# Redesigning a minibinder against the sulfurtransferase TusA

The target is the sulfurtransferase TusA from Alphaproteobacteria.

Target sequence: MKYAVENKEIILDTSGTECPIPVLKARKLSQNLKDGCIVKVIATDPLAEVDFKHYCEQSQYIYLDCKKEKEKFIIRYKFKKKSS

Starting binder: PPPFKFNPKGKSPSELIKELEDDGKEAFKRRGAEDLWEEFKKLLKRLEKTLKGEFLEDLIIFLFTFYSILEERDLEEAIRRLEQFVEYVEEQQ

Backbone model:
């Protein structure tokens, strides 16, 4: 899975995919994330904002914001590691 | 929110796919799109063949959003998005 780190944020580019694929890529990425890190998702599907709100709610992550930049949506959330 | 309550607790991938098949059949029938139903059903069979227990969470994530697509958006879009999910699962094998 492609991702990058920039300004201590994890950048996940899901451009060109449609929901639910951006969220599924984010979930797979979560296997390697540290508790409390910020994930910045780049998406082109307008449904990604709603999809990530549901994902964060269901996963108990902290949804931060979604900004539209040109033809892309930039979604940010804070990952929280489940105890077990 | 969908008109039914999605409850994945304690269910296997096969049970969730069966529920989607039943709900999909009714959705296609209600909207007079039985001609598209065969395409949808073929995709569900592909999904069932490929989906392993390790993808249970992925399926749950898909279904949580997919039911509102199935009910609120056009059915050709639903079929396209289901196909993308099936292809995603097949690529992870």
């Amino acid at each position: 899975m492609k991702y990058a780190v920039e300004n201590k944020e994890i950048i996940l580019d899901t451009s060109g995919t449609e929901c639910p694929i951006p969220v599924l890529k984010a979930r797979k990425l979560s296997q390697n994330l540290k508790d409390g890190c910020i994930v910045k998702v780049i998406a082109t599907d307008p449904l990604a904002e709603v999809d990530f709100k549901h994902y964060c709610e269901q996963s108990q992550y902290i949804y931060l914001d979604c900004k539209k930049e040109k033809e892309k949506f930039i979604i940010r959330y804070k990952f929280k590691k489940k105890s077990s | 929110p969908p008109p039914f309550k999605f409850n994945p607790k304690g269910k296997s991938p096969s049970e969730l796919i069966k529920e989607l098949e039943d709900d999909g059949k009714e959705a296609f029938k209600r909207r007079g799109a039985e001609d598209l139903w065969e395409e949808f059903k073929k995709l569900l069979k592909r999904l069932e063949k490929t989906l392993k227990g390790e993808f249970l969470e992925d399926l749950i994530i898909f279904l949580f959003t997919f039911y509102s697509i199935l009910e609120e958006r056009d059915l050709e879009e639903a079929i396209r998005r289901l196909e993308q999910f099936v292809e995603y699962v097949e690529e992870q094998q």

Every structure and every binding effect described here was computed; nothing was measured in the laboratory.

## R81Y

R81 sat on helix 4 of the binder. It formed salt bridges with the target's E18 and D45, hydrogen-bonded to the backbone of C19 and lay against E18. The swap put a tyrosine there.

R81Y appeared to improve predicted binding to the target, and by a wide margin. Y81 packed against the target's C19, P20, L47 and D51 and hydrogen-bonded to D51. Elsewhere, the binder's Q84 lost its hydrogen bond to E18. The likely reason is that an aromatic ring covers this largely nonpolar patch better than a charged chain, while its hydroxyl can still serve D51. R81Y was carried forward as the new parent.

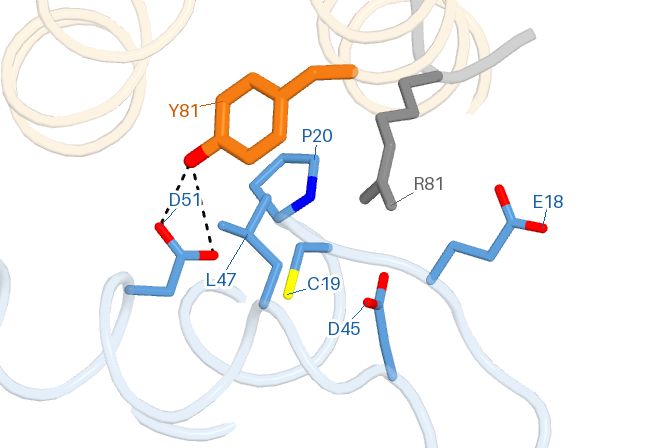
Close-up of R81Y, with the old side chain in gray, the new one in orange and the target's E18, C19, P20, D45, L47 and D51 in blue. In every panel, a dashed line is a polar contact in that particular model; some don't hold up in repeat predictions, and the text doesn't count them.

## Y81W

The same helix 4 position was changed again, from tyrosine to tryptophan. In the parent, Y81 packed on the target's C19, P20, L47 and D51 and hydrogen-bonded to D51.

With Y81W introduced, the binder became a much weaker one by prediction. The model gave no reliable placement for W81, so its contacts can't be read. Tryptophan is bulkier and lacks tyrosine's hydroxyl, and either difference may have counted. The parent stayed as it was.

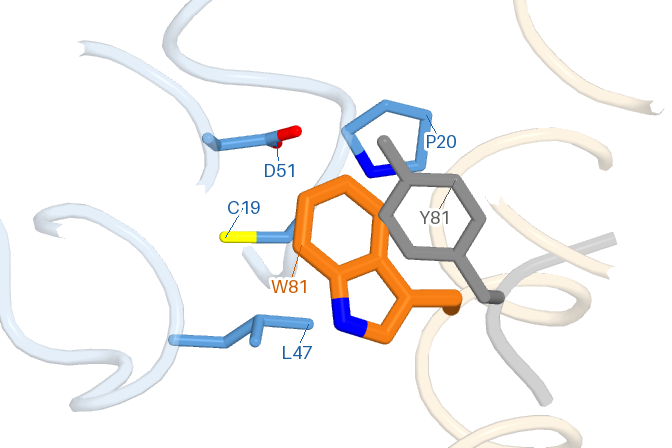
Close-up of Y81W, with the variant laid onto the earlier design's pose and the target's C19, P20, L47 and D51 shown.

## I61W/F85L

This variant carried two swaps. I61, on the binder's helix 3, packed on the target's R27 and Y55. F85, on helix 4, packed on P20 and L24.

Here I61W/F85L sharply lowered predicted binding. W61 kept Y55, reached Q58 and S59, and let go of R27. L85 made only marginal contact with P20 and L24, and the binder's D58 lost its packing on L24. Leucine is smaller than phenylalanine and has no ring, which may have left P20 and L24 poorly covered, but the pair can't be separated. The parent was kept.

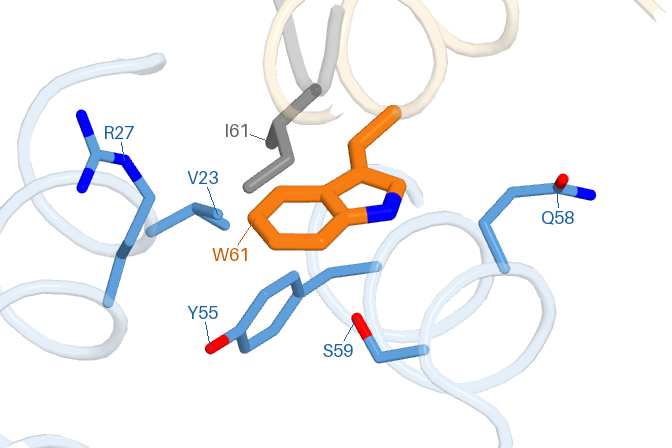
Close-up of I61W, with the target's V23, R27, Y55, Q58 and S59 shown.

## Y88D

Y88, on the binder's helix 4, packed against the target's I21 and L24. The swap replaced its ring with a short, acidic side chain.

The binder with Y88D was predicted to bind the target far less avidly than the parent. D88 had no dependable modelled position. A charged aspartate offers little to nonpolar residues such as I21 and L24, which probably explains the drop. The parent was unchanged.

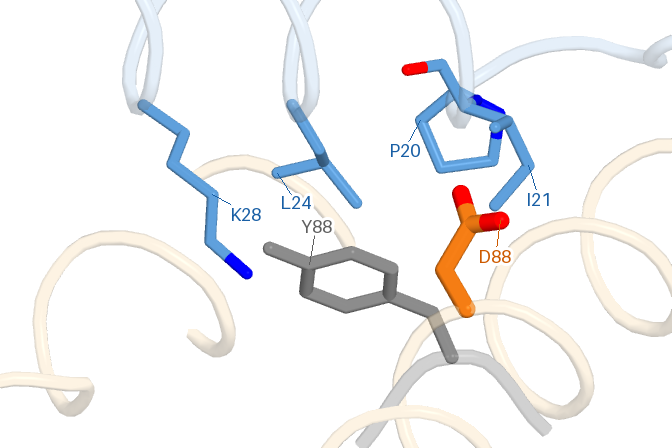
Close-up of Y88D, with the variant laid onto the earlier design's pose and the target's P20, I21, L24 and K28 shown.

## T65L

T65, on the binder's helix 3, hydrogen-bonded to the target's D51 and packed on H54. Leucine took its place.

In the T65L variant, the binder's predicted hold on the target was stronger. L65 gave up the hydrogen bond to D51 and packed on V23, H54 and Y55. Nearby, the binder's S68 now touched H54, I69 touched L47, and E72 hydrogen-bonded to H54, while Q92 lost its hydrogen bond to K28. The larger, nonpolar side chain probably suited V23 and its neighbors better than threonine did. The parent now carried R81Y and T65L.

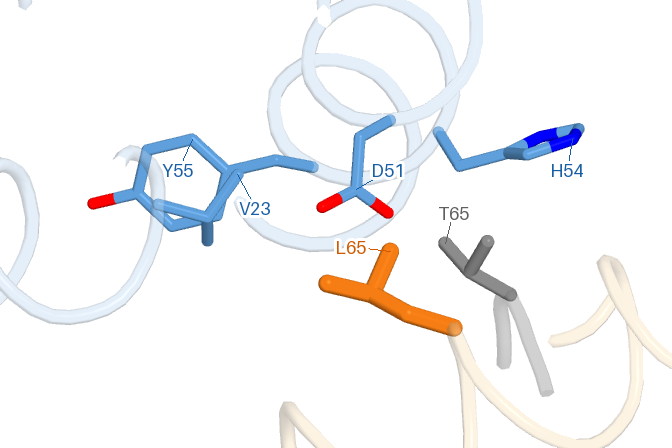
Close-up of T65L, with the target's V23, D51, H54 and Y55 shown.

## E57K

E57 sat on the binder's helix 3, where it packed on the target's R27 and formed a salt bridge with it. Lysine reversed the charge.

E57K appeared to have almost no effect on predicted binding to the target. K57 still lay against R27, but without the salt bridge. Placing two positive charges together would normally be expected to cost something. A new hydrogen bond from the backbone of the binder's E54 to R27 may have compensated. The swap was not carried forward.

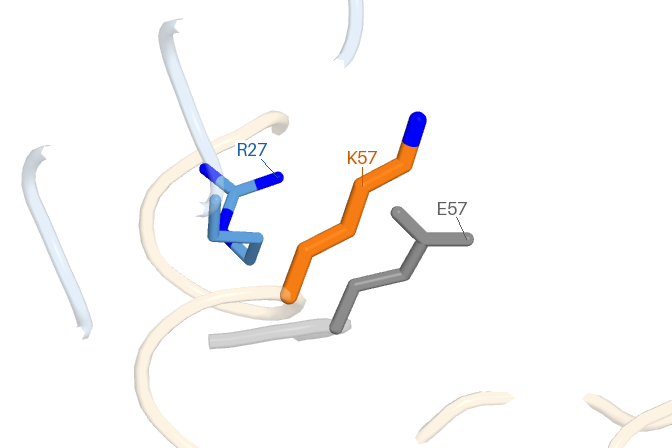
Close-up of E57K, with the target's R27 shown.

## F4T

F4 lay in the loop near the start of the binder, and its backbone hydrogen-bonded to the target's Q58. The swap put threonine there.

With F4T in place, the binder became neither a clearly tighter nor a clearly weaker one by prediction. T4 had no lasting contact with the target, though the binder's K5 gained a hydrogen bond to the backbone of S59 and F6 packed on Y55. The phenylalanine ring had made no steady contact of its own, which may be why losing it mattered little. The parent stood.

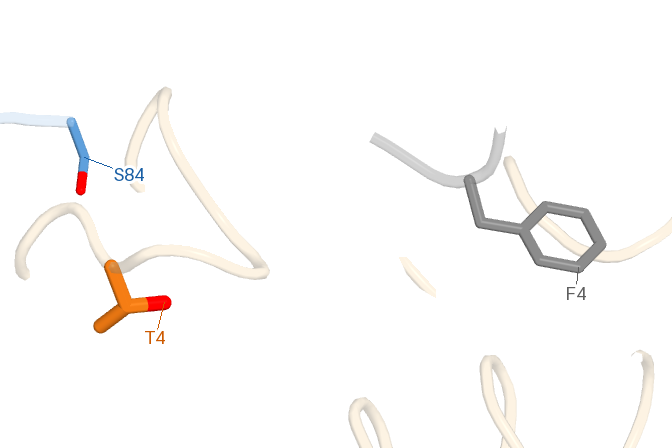
Close-up of F4T, with the old binder laid onto the new pose and the target's S84 shown.

## E54D

E54, on the binder's helix 3, formed a salt bridge with the target's R27 and a hydrogen bond to Q31. Aspartate kept the charge on a shorter side chain.

Here E54D raised predicted binding. D54 formed salt bridges with both R27 and K28 and kept the hydrogen bond to Q31, while its backbone hydrogen-bonded to R27. The likely gain is that the same negative charge now served both basic residues. The parent became the binder with R81Y, T65L and E54D.

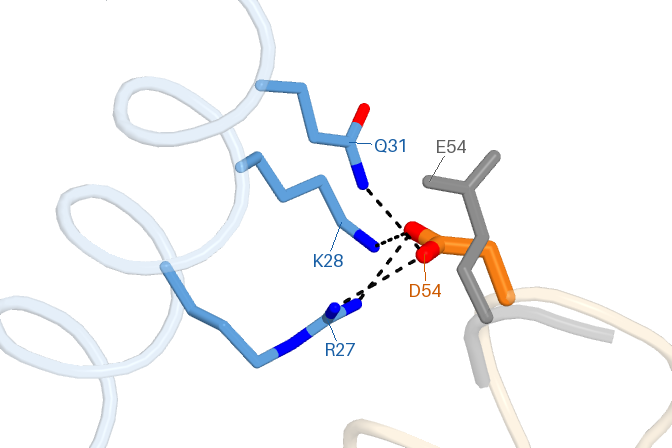
Close-up of E54D, with the target's R27, K28 and Q31 shown.

## Y81A

This swap cut Y81, on the binder's helix 4, back to alanine. The tyrosine packed on the target's C19, P20, L47 and D51 and hydrogen-bonded to D51.

The binder with Y81A was predicted to bind the target far less avidly than the parent. A81 touched only C19, and the whole binder shifted in the model. D54 lost its contacts with R27 and K28, although the binder's E57 picked up a salt bridge with R27. Alanine is probably too small to fill the space the ring had occupied. The parent was retained.

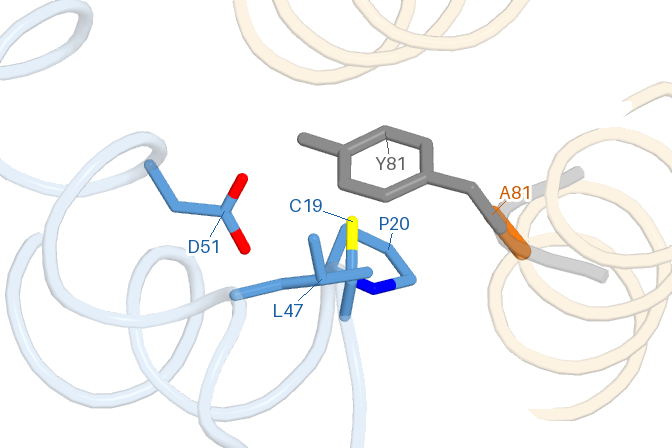
Close-up of Y81A, with the target's C19, P20, L47 and D51 shown.

## S68A/I69H

Two neighbors on the binder's helix 3 changed together. S68 packed on the target's H54, and I69 packed on L47.

In the S68A/I69H variant, the binder's predicted hold on the target was much weaker. Yet A68 still touched H54, and H69 still touched L47 while adding a hydrogen bond to D51. Farther along the helix, D54 lost its contacts with R27 and K28, and E57 gained a salt bridge with R27. The contacts at the swapped positions don't explain the result, and neither swap can be blamed alone. The parent did not change.

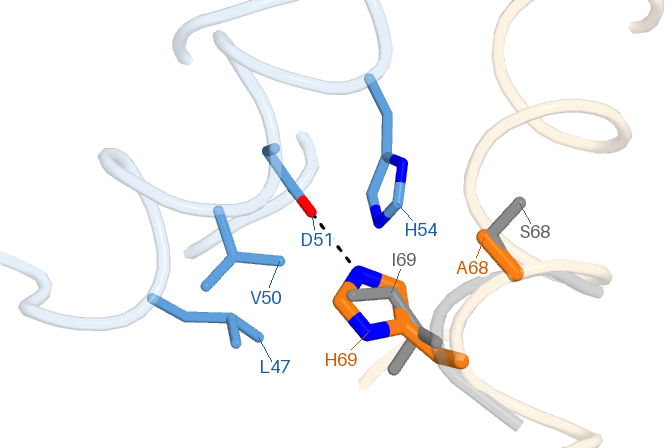
Close-up of S68A/I69H, with the target's L47, V50, D51 and H54 shown.

## E72S

E72, near the end of the binder's helix 3, hydrogen-bonded to the target's H54. Serine replaced it.

E72S appeared to impair predicted binding to the target severely. S72 made no steady contact, and D54 again lost its hold on R27 and K28, while E57 gained a salt bridge with R27. Serine is short and uncharged, so it probably could not replace glutamate's interaction with H54, though that loss alone seems small for so large a drop. The parent was kept.

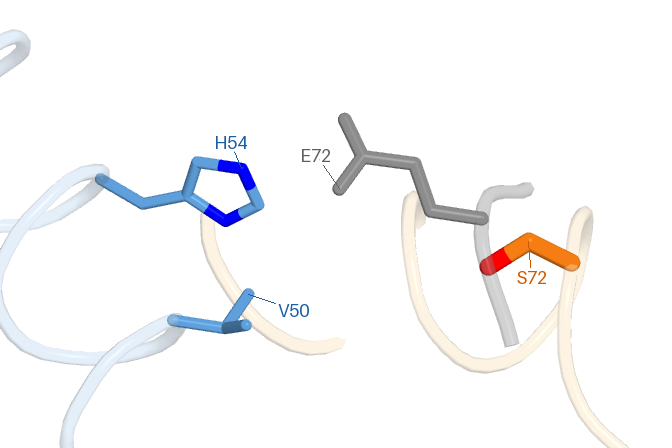
Close-up of E72S, with the target's V50 and H54 shown.

## Y88W

Y88 on helix 4 came up again, this time exchanged for tryptophan. The tyrosine packed on the target's I21 and L24.

With Y88W, the binder became a weaker one by prediction. W88 still covered I21 and L24 and also touched K25 and K28, so its own contacts don't explain the loss. Elsewhere, the binder's F85 lost its packing on P20, and D54 lost its backbone hydrogen bond to R27. The larger ring may have disturbed its neighbors. The parent remained in place.

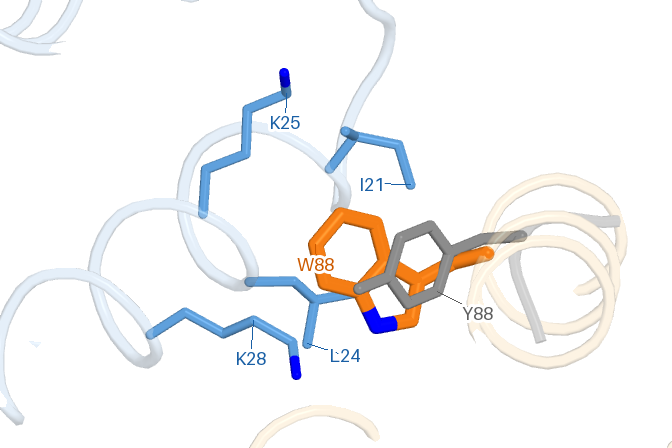
Close-up of Y88W, with the target's I21, L24, K25 and K28 shown.

## D22R

D22 sat on the binder's helix 1 and had no steady contact with the target. Arginine reversed its charge.

Here D22R lowered predicted binding. R22 did not touch the target either. The changes came at a distance: D54 lost its contacts with R27 and K28, while E57 formed a salt bridge with R27 and F62 packed on P20. Direct contact can't account for the result, and why a swap here should matter is unclear. It was not kept.

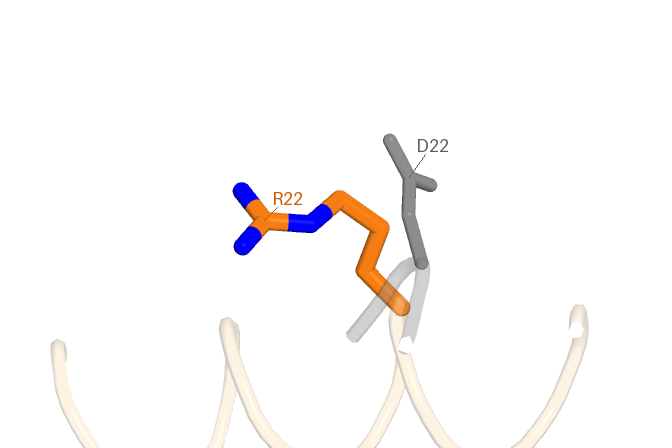
Close-up of D22R, with the old binder laid onto the new pose and no target residue near enough to be drawn.

## E72Y

E72 on helix 3, the binder residue hydrogen-bonded to the target's H54, was now changed to tyrosine.

The binder with E72Y was predicted to bind the target less avidly than the parent. Y72 found no lasting contact, and D54 once more lost R27 and K28 as E57 gained a salt bridge with R27. As with serine, the acidic group was gone, and the added aromatic surface apparently did not make up for it. The parent still stood.

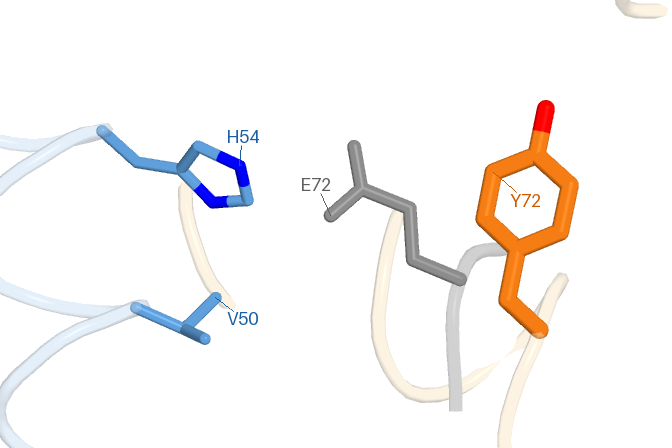
Close-up of E72Y, with the target's V50 and H54 shown.

## Q84K

Q84, on the binder's helix 4, packed on the target's E18 and hydrogen-bonded to it. Lysine brought a positive charge.

In the Q84K variant, the binder's predicted hold on the target was essentially unchanged. K84 packed on E18 and formed a salt bridge with it, but the binder's R80 lost its own salt bridge with the same residue. One positive charge probably just took over from another. The parent stayed put.

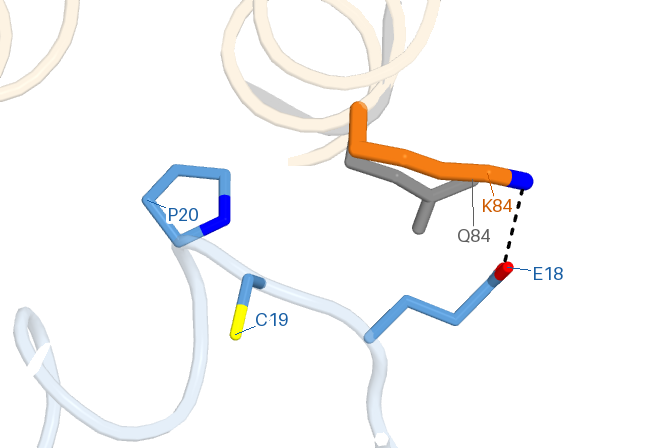
Close-up of Q84K, with the target's E18, C19 and P20 shown.

## P3Q/F85L

This pair joined a loop swap to one on helix 4. The binder's P3 packed on the target's E57, and F85 packed on P20 and L24.

P3Q/F85L appeared to impair predicted binding to the target severely. Neither new side chain could be placed with any certainty. Leucine's smaller, ringless side chain may again have covered P20 and L24 poorly, but P3Q could also have contributed. The parent was left alone.

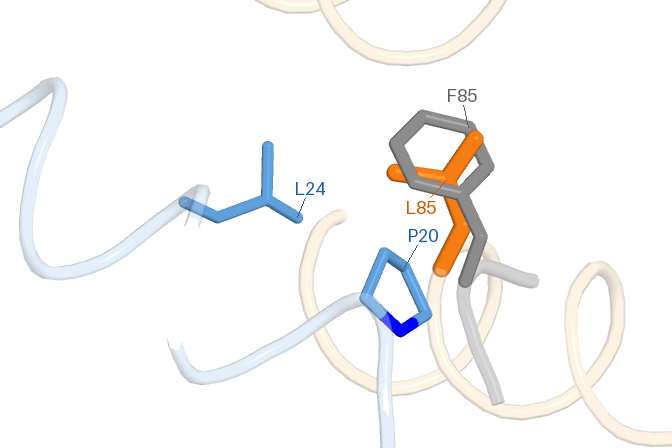
Close-up of F85L, with the target's P20 and L24 shown.

## S68Y/Y81R

Here S68 on helix 3, which touched the target's H54, became tyrosine. On helix 4, Y81, which packed on C19, P20, L47 and D51 and hydrogen-bonded to D51, went back to arginine.

With S68Y/Y81R, the binder became a much weaker one by prediction. Y68 packed on V50. R81 formed a salt bridge with D45, hydrogen-bonded to the backbone of C19 and lay against L47. The binder shifted, and D54 lost R27 and K28. Arginine's polar contacts probably did not repay the loss of the aromatic ring, though S68Y may share the blame. The parent was preserved.

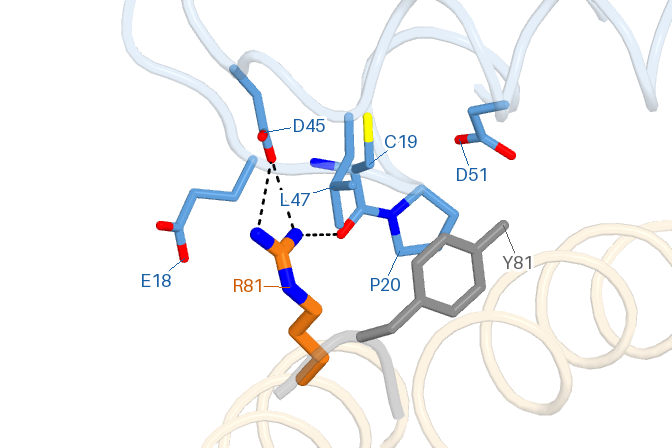
Close-up of Y81R, with the target's E18, C19, P20, D45, L47 and D51 shown.

## R46Q/Q84N

R46, on the binder's helix 2, had no steady contact with the target. Q84, on helix 4, packed on E18 and hydrogen-bonded to it. They became glutamine and asparagine.

Here R46Q/Q84N raised predicted binding. Q46 still touched nothing on the target. N84 kept the hydrogen bond to E18 and added one to the backbone of C19. Around it, the binder's L65 exchanged H54 for D51, and E77 packed on L47 as I69 lost it. The shorter amide may have suited this polar edge, but the share owed to R46Q is unknown. Both swaps joined the parent.

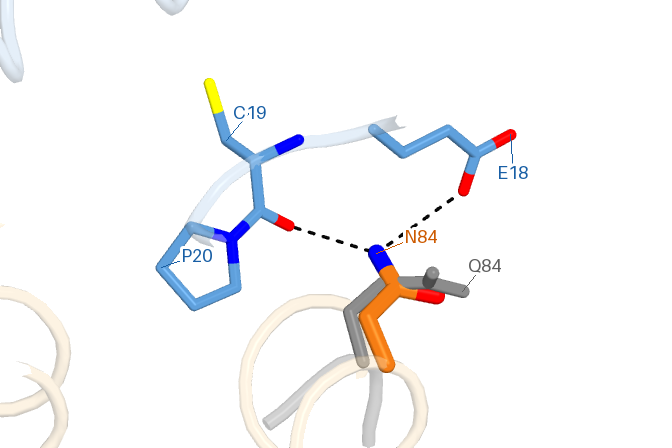
Close-up of Q84N, with the target's E18, C19 and P20 shown.

## D58I

D58, on the binder's helix 3, formed salt bridges with the target's R27 and K28 and packed on L24. Isoleucine removed the charge.

The binder with D58I was predicted to bind the target far less avidly than the parent. I58 had no trustworthy position in the model. A nonpolar side chain cannot form salt bridges with R27 and K28, which is the likeliest cause. The parent held.

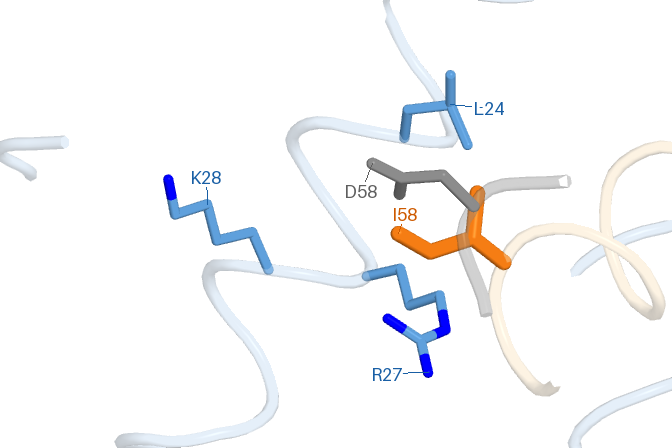
Close-up of D58I, with the target's L24, R27 and K28 shown.

## The final design

The best design overall carried R81Y, T65L, E54D, R46Q and Q84N, and was predicted to bind far better than the starting binder. Its interface was modelled with confidence.

Final binder: PPPFKFNPKGKSPSELIKELEDDGKEAFKRRGAEDLWEEFKKLLKQLEKTLKGDFLEDLIIFLFLFYSILEERDLEEAIRYLENFVEYVEEQQ

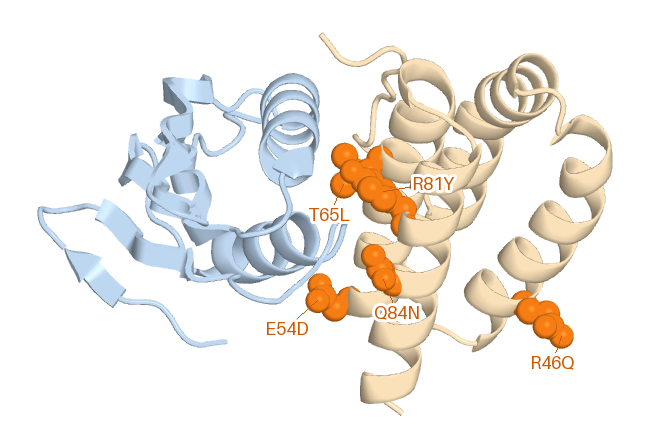
The whole final complex, with the target in pale blue, the binder in pale orange and the side chains that differ from the start as orange spheres.

## What this target wants from a binder

The predictions favor a binder that matches two kinds of surface on TusA. The first is nonpolar. Position 81 of the binder, facing C19, P20, L47 and D51, favored tyrosine: tryptophan and alanine both fared far worse, and arginine lost to it at the outset and again alongside S68Y. Position 88, over I21 and L24, also favored tyrosine, with tryptophan worse and aspartate far worse. Leucine beat threonine at position 65. Phenylalanine at 85 is probably worth keeping, although leucine was tried there only with other swaps.

The second surface is basic, around the target's R27 and K28. Acidic side chains suit it: aspartate did better than glutamate at position 54, and replacing D58 with isoleucine was costly. Position 57 was more forgiving, since lysine changed little. Glutamate at 72, beside H54, outdid both serine and tyrosine.

Near the target's E18, position 84 accepted glutamine or lysine about equally. Asparagine looked better, but it arrived with R46Q.

The predictions advise against putting charge over I21 and L24, removing it opposite R27 and K28, or assuming that a bigger ring or more contacts will help. They also caution that positions away from the interface can matter, as D22R did for reasons the contacts leave open.